Shaping a nanobody against an Enterococcus DUF960 protein

The target, a DUF960 domain-containing protein from Enterococcus, or possibly one domain of it: MAKEEKEMFQNKGQRYVTKGVMDSLPVEFQALCWNLIDQNVQKQLPLDYLQIFEFSTEKGNQKLVHRQEEPEERKEYLISPKLCLKSVSQKIWVIDSGEYQTMLLPEEY

The starting binder, a nanobody (VHH) of 123 residues: QVQLQESGGGLVQAGGSLRLSCAASERIFRRKRMGWFRQAPGREREFLAQINPFNRRTYYAESVKDRTTISRDNAKNTVYLEMNNLNADDTGIYFCAAGGILRGRSVEDYEYWGQGTQVTVSS

Predicted starting complex, target first:
Amino acid sequence: MAKEEKEMFQNKGQRYVTKGVMDSLPVEFQALCWNLIDQNVQKQLPLDYLQIFEFSTEKGNQKLVHRQEEPEERKEYLISPKLCLKSVSQKIWVIDSGEYQTMLLPEEY
Amino acid sequence: QVQLQESGGGLVQAGGSLRLSCAASERIFRRKRMGWFRQAPGREREFLAQINPFNRRTYYAESVKDRTTISRDNAKNTVYLEMNNLNADDTGIYFCAAGGILRGRSVEDYEYWGQGTQVTVSS
């Protein structure tokens, strides 16, 4: 039980982004996802190995839902056009698999 | 082609313990949630325990959590179930299962299943 469990996202040194994400998500939104994870690490919040980011457009605004399953957490954000003018509807996963942290599309898993 | 194989079943005395093993293929073992279920005669398959990939966090059914341990051995691609203080209600077929990366503890959330191993608890 105790010594086999691992804290997630504690080491930023080995982060990767798939070609699918590079082709579909603006780099500003990629950076936002990493920053939101890092903020939660800084706050010492318990992080799941799977971080889920759901980009959508709602009434002309760019929305982002950041969630995880265990412990269950969900936060919504309205993204300023000053960050990026592109509109994106895309689901993104970030997985800490131990040695690597990978940002990918769900269908790439 | 067998992707999950249970072993360690058999006859156990009431008050005793069991330790089951599940050998898994590397692809399943490294990327999937691994879980244990059981099925008593005439009953539906029941969730017992799961261990997540990567963070190795565990979860147990409330009915057995005080006497059950799931663990994994990465060198052997093997998941174990230990259960203590057995009684007659623990008799049944025990199944190893593997699910996807998303959370779920129902039979429907598990994609791969072993053939099962019989555990019989006698007085």

The site on the target includes the strand residues Leu50, Ile52, Trp93 and Ile95, which offer a nonpolar surface, along with Tyr49 and the C-terminal Tyr109. Loops contribute the acidic Asp48, Glu69 and Glu70, and a highly charged N-terminal stretch containing Lys3, Glu4, Glu5 and Lys6. The nanobody reaches this site with Arg31 in CDR1, residues 52 to 57 in CDR2, and residues 101 to 103 and 105 in CDR3.

Residues are numbered sequentially along each chain, not by an antibody scheme. All structures and outcomes here come from computed predictions, not from measurements of binding. Each variant is made from the best design so far, called the current lead, and compared with it.

The first variant combines R31L, F54L and R57H, and the predicted effect is strongly negative. In the starting design, the binder's Arg31 lies against the target's Tyr109 and forms a backbone hydrogen bond with it. Phe54 rests on the target's Tyr49, Ile95 and Ser97, while Arg57 touches its Glu5. The variant removes two positive charges and an aromatic ring at once. It cannot be placed reliably on the target, so no single mutation can be blamed, and the starting design remains the current lead.

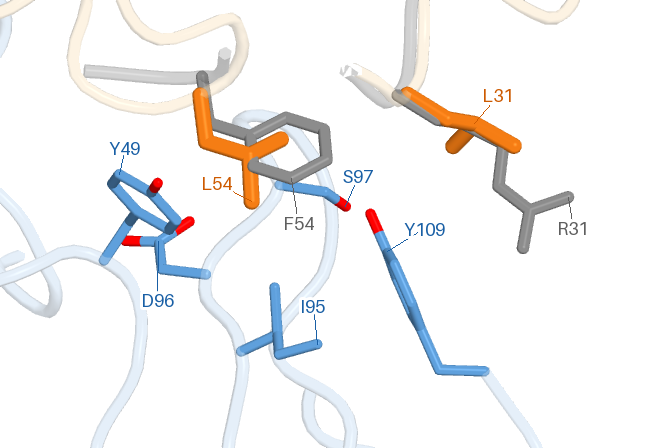
F54L and R31L laid onto the earlier pose near the target's Tyr49, Ile95 and Tyr109, with old side chains gray, new ones orange and target residues blue. Each close-up shows one of several predicted models, with close polar atoms joined by dashes; the discussion ignores those that don't recur across predictions.

With N55T, R57K and L102I, the binder is expected to be much weaker. The original Asn55 pairs its backbone with that of the target's Lys6 and touches Met8 and Tyr49, while the binder's Leu102 lies against the target's Glu69 and Trp93. These mutations look conservative, but threonine and isoleucine branch close to the backbone, which can restrict a loop's shape. That is only a possible cause, since the variant has no trustworthy pose to inspect. None of the three is kept.

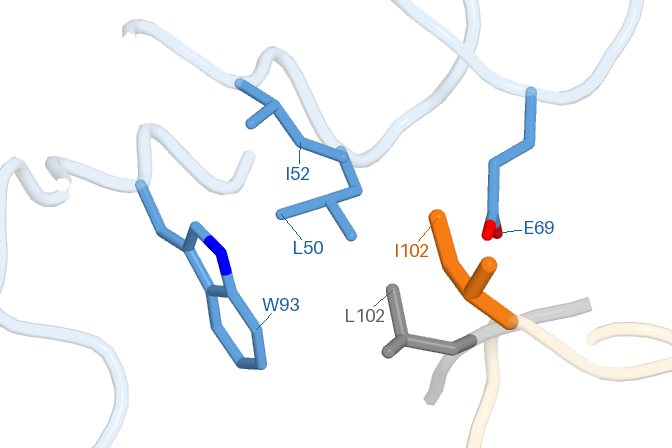
L102I laid onto the earlier pose, with the target's Leu50, Ile52, Glu69 and Trp93.

A variant carrying R31F, R56G and I101L comes out behind in the prediction. The binder's Ile101 normally nestles among the target's Tyr49, Leu50, Trp93, Ile95 and Tyr109, with a backbone hydrogen bond to Tyr49. Leucine has the same size but a different shape and may fit there less well. Yet the variant also replaces Arg31 and strips position 56 of its side chain, and its placement is too uncertain to separate these effects. The starting design stays.

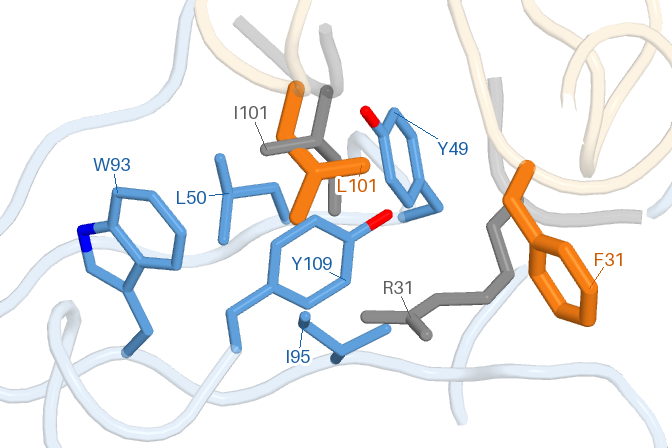
I101L and R31F, with the target's Tyr49, Leu50, Trp93, Ile95 and Tyr109.

For R56Y alone, the predicted effect is positive. The binder's Arg56 forms a salt bridge with the target's Glu4, but it also sits near the positively charged Lys6. Tyrosine gives up the salt bridge and lies against Lys6 instead. A neutral ring probably suits this mixture of charges because it avoids the repulsion and offers a flat face to the lysine's hydrocarbon stem. This variant becomes the current lead.

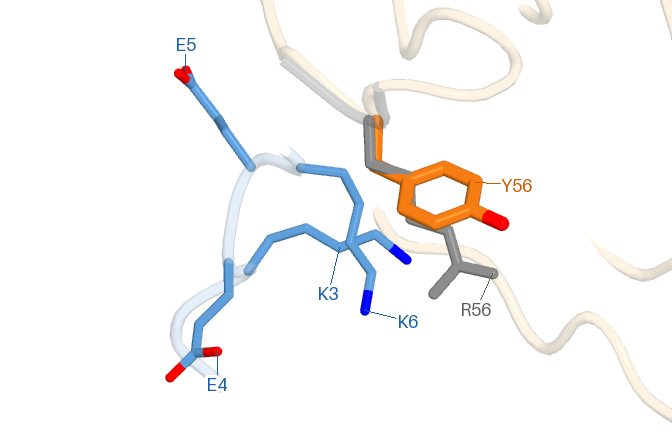
R56Y beside the target's Lys3, Glu4, Glu5 and Lys6.

R103M falls far behind in the prediction. In the current lead, the binder's Arg103 rests against the target's Glu69 and makes a backbone hydrogen bond with it, in an acidic region that includes Asp48 and Glu70. Methionine is also long and flexible, but it has no charge and cannot donate side-chain hydrogen bonds. No dependable pose emerges, which suggests that this region needs more than a side chain of similar length. Arg103 is retained.

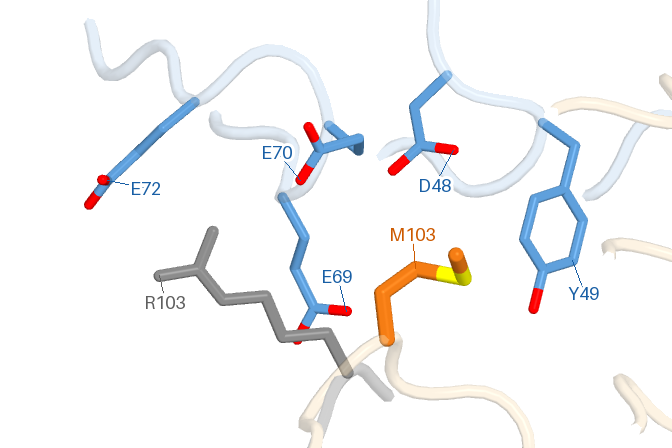
R103M among the target's Asp48, Tyr49, Glu69 and Glu70.

F54G is expected to give a far weaker binder. Glycine removes the ring that covers the target's Tyr49, Ile95 and Ser97, and the prediction no longer settles on a clear binding position. The lost nonpolar contact is a likely cause, though glycine may also loosen CDR2. The current lead is unchanged.

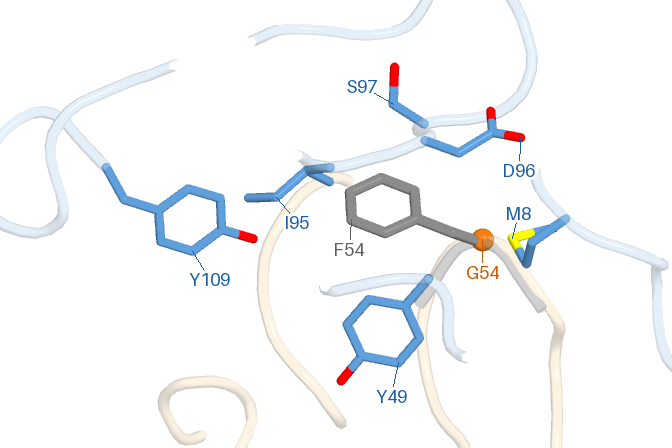
F54G laid onto the earlier pose, with the target's Tyr49, Ile95, Ser97 and Tyr109.

Together, K32R, F54Y and L102F come out ahead in the prediction. The binder's Tyr54 keeps the contacts of phenylalanine and adds a hydrogen bond to the target's Tyr109. Its Phe102 still meets the target's Glu69 and Trp93, and the larger ring now reaches Leu50 too. Position 32 has no steady contact as either lysine or arginine. Both aromatic changes are plausible contributors, but this comparison cannot divide the credit. All three mutations pass into the new lead.

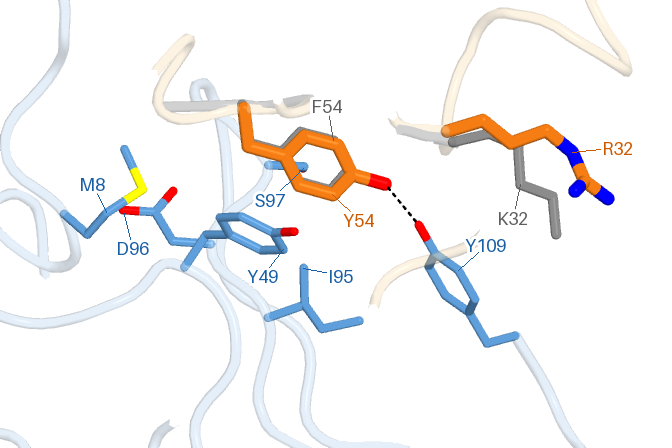
F54Y and K32R, with the target's Tyr49, Ile95, Ser97 and Tyr109.

R57K leaves the prediction essentially unchanged. The binder's Arg57 now forms a salt bridge with the target's Glu5, while lysine touches the same residue without that bridge. The exact pairing seems to matter little here, perhaps because a positive charge stays nearby. With no clear advantage to lysine, the current lead keeps arginine.

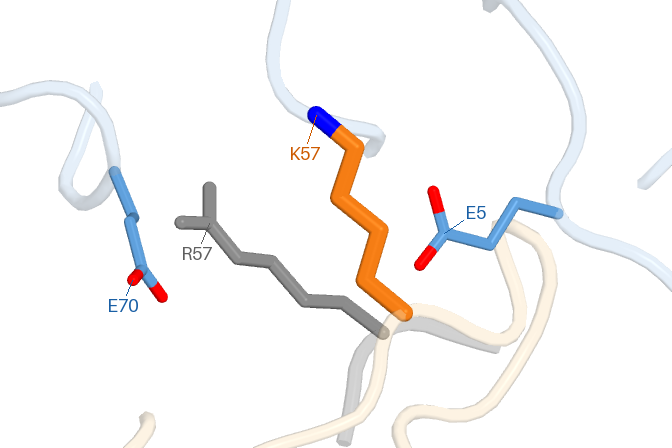
R57K near the target's Glu5 and Glu70.

R33Q is expected to make a stronger binder. The binder's Arg33 only grazes the target's Tyr49, whereas the shorter, neutral glutamine hydrogen-bonds to it. Other contacts shift as well: the binder's Phe102 reaches the target's Ile52, and Arg103 settles against Tyr49 as Pro53 and Asn55 lose touch with it. The gain may come from the new bond, from removing a bulky charged group, or from this rearrangement. Gln33 is carried forward.

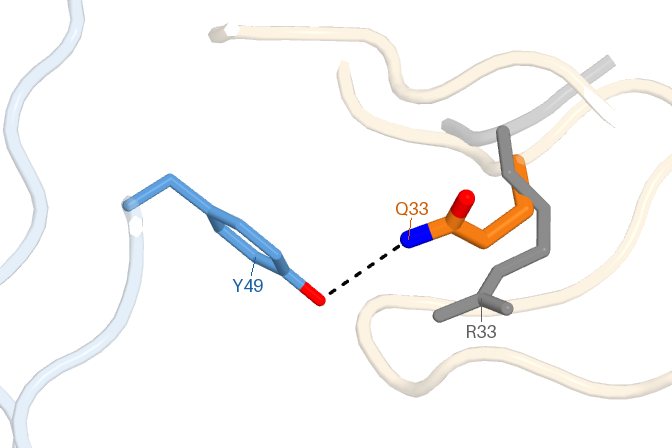
R33Q next to the target's Tyr49.

The combination of N52V, Y54R and Y56F has a large negative predicted effect. In the current lead, the binder's Asn52 touches the target's Tyr49, Tyr54 spans the surface from Tyr49 to Tyr109, and Tyr56 lies along Lys3 and Lys6. Putting a charged arginine against the target's Ile95 in place of a ring is a reasonable suspect. However, the other two mutations each remove a polar group, and there is no reliable pose to show which matters. The variant is set aside.

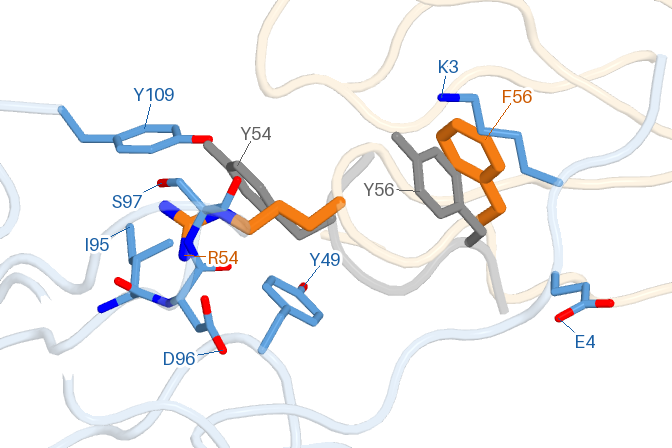
Y54R and Y56F laid onto the earlier pose, with the target's Lys3, Glu4, Tyr49, Ile95 and Tyr109.

On its own, I101V comes out behind in the prediction. Valine keeps the backbone hydrogen bond to the target's Tyr49 and still touches Leu50, Trp93 and Tyr109. Being one carbon smaller, it no longer lies against Tyr49 or Ile95, and the binder's framework Ser71 also loses contact with the target's Ala2. In this background, valine appears to fill the space less well, and Ile101 stays.

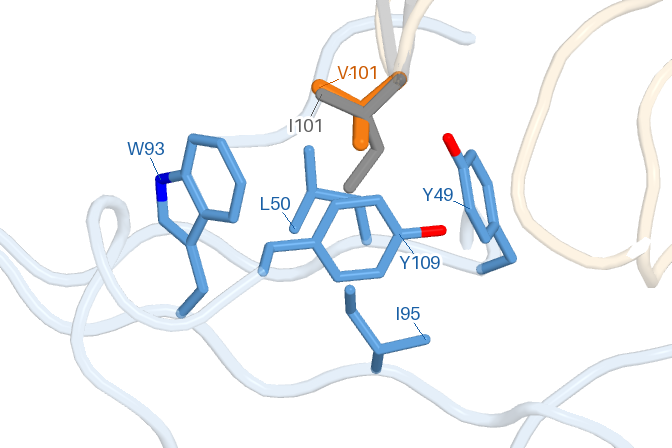
I101V among the target's Tyr49, Leu50, Trp93, Ile95 and Tyr109.

The predicted effect of N55S is negative. Like asparagine, the binder's serine pairs with the backbone of the target's Lys6 and touches Met8, so the local contacts do not explain the result. The visible loss is elsewhere, in a salt bridge between the binder's Arg103 and the target's Glu69. Asparagine may help hold the overall arrangement, and it is kept.

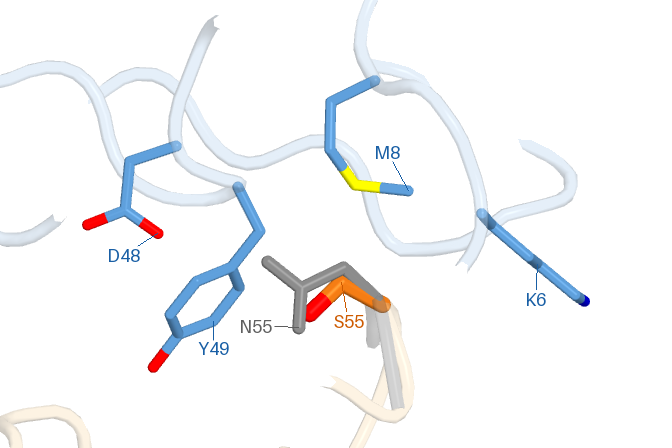
N55S with the target's Lys6, Met8, Asp48 and Tyr49.

Y54F, a return to the original residue, is expected to give a weaker binder. The ring still covers the target's Tyr49, Ile95 and Ser97, but the hydrogen bond to Tyr109 disappears, as does the contact between the binder's Ser71 and the target's Ala2. This reversal isolates the tyrosine hydroxyl and suggests that it contributed to the earlier gain from three mutations. Tyr54 remains in the current lead.

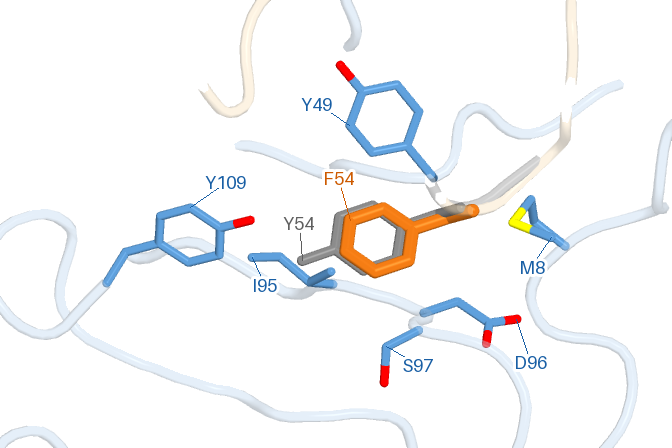
Y54F with the target's Tyr49, Ile95, Ser97 and Tyr109.

A variant with R31I, R57K and F102L finishes behind in the prediction. The binder's Ile31 preserves the backbone hydrogen bond to the target's Tyr109 but no longer rests against it, and Lys57 loses the salt bridge to Glu5 and a contact with Glu70. Leu102 touches only the target's Glu69, giving up Leu50, Ile52 and Trp93. Since R57K alone made little difference earlier, positions 31 and 102 are the likelier causes. None of these mutations is adopted.

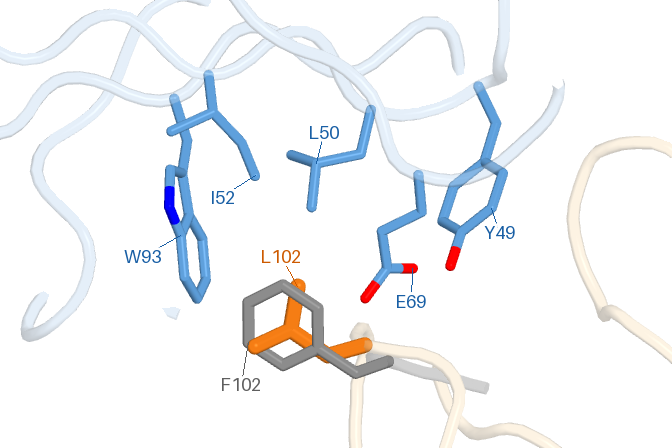
F102L with the target's Leu50, Ile52, Glu69 and Trp93.

Q33S, N52T and I101V together have a positive predicted effect. The binder's Ser33 only brushes the target's Tyr49, losing glutamine's hydrogen bond, while Thr52 maintains asparagine's contact. Val101 still falls short of the target's Ile95, but this time it lies against Tyr49, and the binder's Pro53 and Asn55 regain their contacts with that ring. The changes at 33 and 52 may let the loops close around Tyr49 differently, which would explain why valine is accommodated here although it was unfavorable alone. No single mutation can take the credit, and all three enter the new lead.

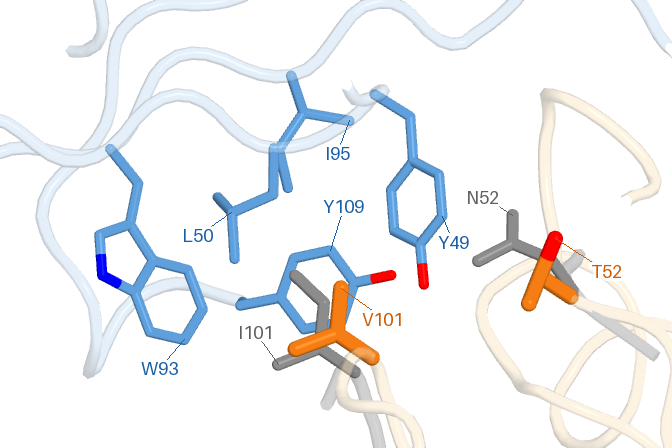
I101V and N52T, with the target's Tyr49, Leu50, Trp93, Ile95 and Tyr109.

With Y59D, the binder is expected to be weaker. Position 59 has no lasting contact with the target as either tyrosine or aspartate. Elsewhere, the binder's Asn55 gains a hydrogen bond to the target's Asp48, while Arg103 comes away from Tyr49. These shifts offer no clear explanation, though a new negative charge may be unwelcome facing a largely acidic site. Tyr59 stays.

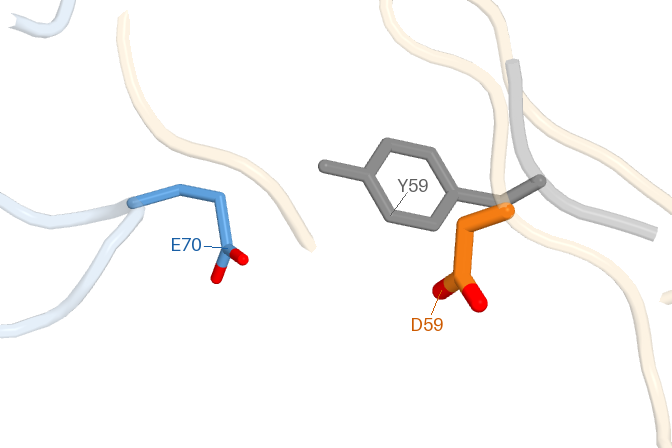
Y59D with the target's Glu70.

The best design overall is the variant that introduced Q33S, N52T and I101V. Relative to the start it carries K32R, R33S, N52T, F54Y, R56Y, I101V and L102F. It comes out far ahead of the starting nanobody in the prediction, with a confidently modelled interface.

Its sequence: QVQLQESGGGLVQAGGSLRLSCAASERIFRRRSMGWFRQAPGREREFLAQITPYNYRTYYAESVKDRTTISRDNAKNTVYLEMNNLNADDTGIYFCAAGGVFRGRSVEDYEYWGQGTQVTVSS

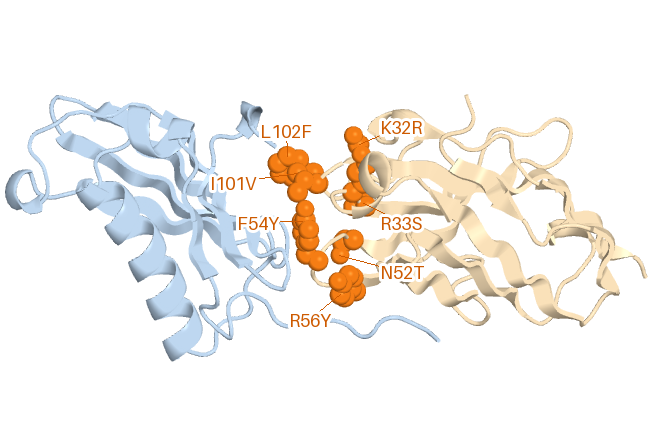
The whole final complex, with the target pale blue, the binder pale orange and the side chains that differ from the start as orange spheres.

Against this target, the predictions favor a binder that surrounds Tyr49 and covers the nonpolar surface beside it. Binder position 54 does best with tyrosine, whose ring lies on the target's Tyr49 and Ile95 while its hydroxyl reaches Tyr109. Position 101 suits a branched nonpolar side chain, with the choice of isoleucine or valine depending on the residues at 33 and 52, where small polar side chains accompany valine in the best design. Phenylalanine at 102 spans the target's Leu50, Ile52 and Trp93, though it was never tested alone.

Around that core, the predictions favor arginine at binder position 103, which ends up forming salt bridges with the target's Asp48, Glu69 and Glu70. They also favor Asn55 and a neutral Tyr56 along the target's N-terminal stretch, and accept arginine or lysine at 57. Arg31 is worth retaining against the target's Tyr109, although it was only replaced alongside other mutations. The changes to avoid are removing the ring or hydroxyl at 54, replacing the charge at 103 with a nonpolar side chain, shortening Asn55 to serine and placing aspartate at 59.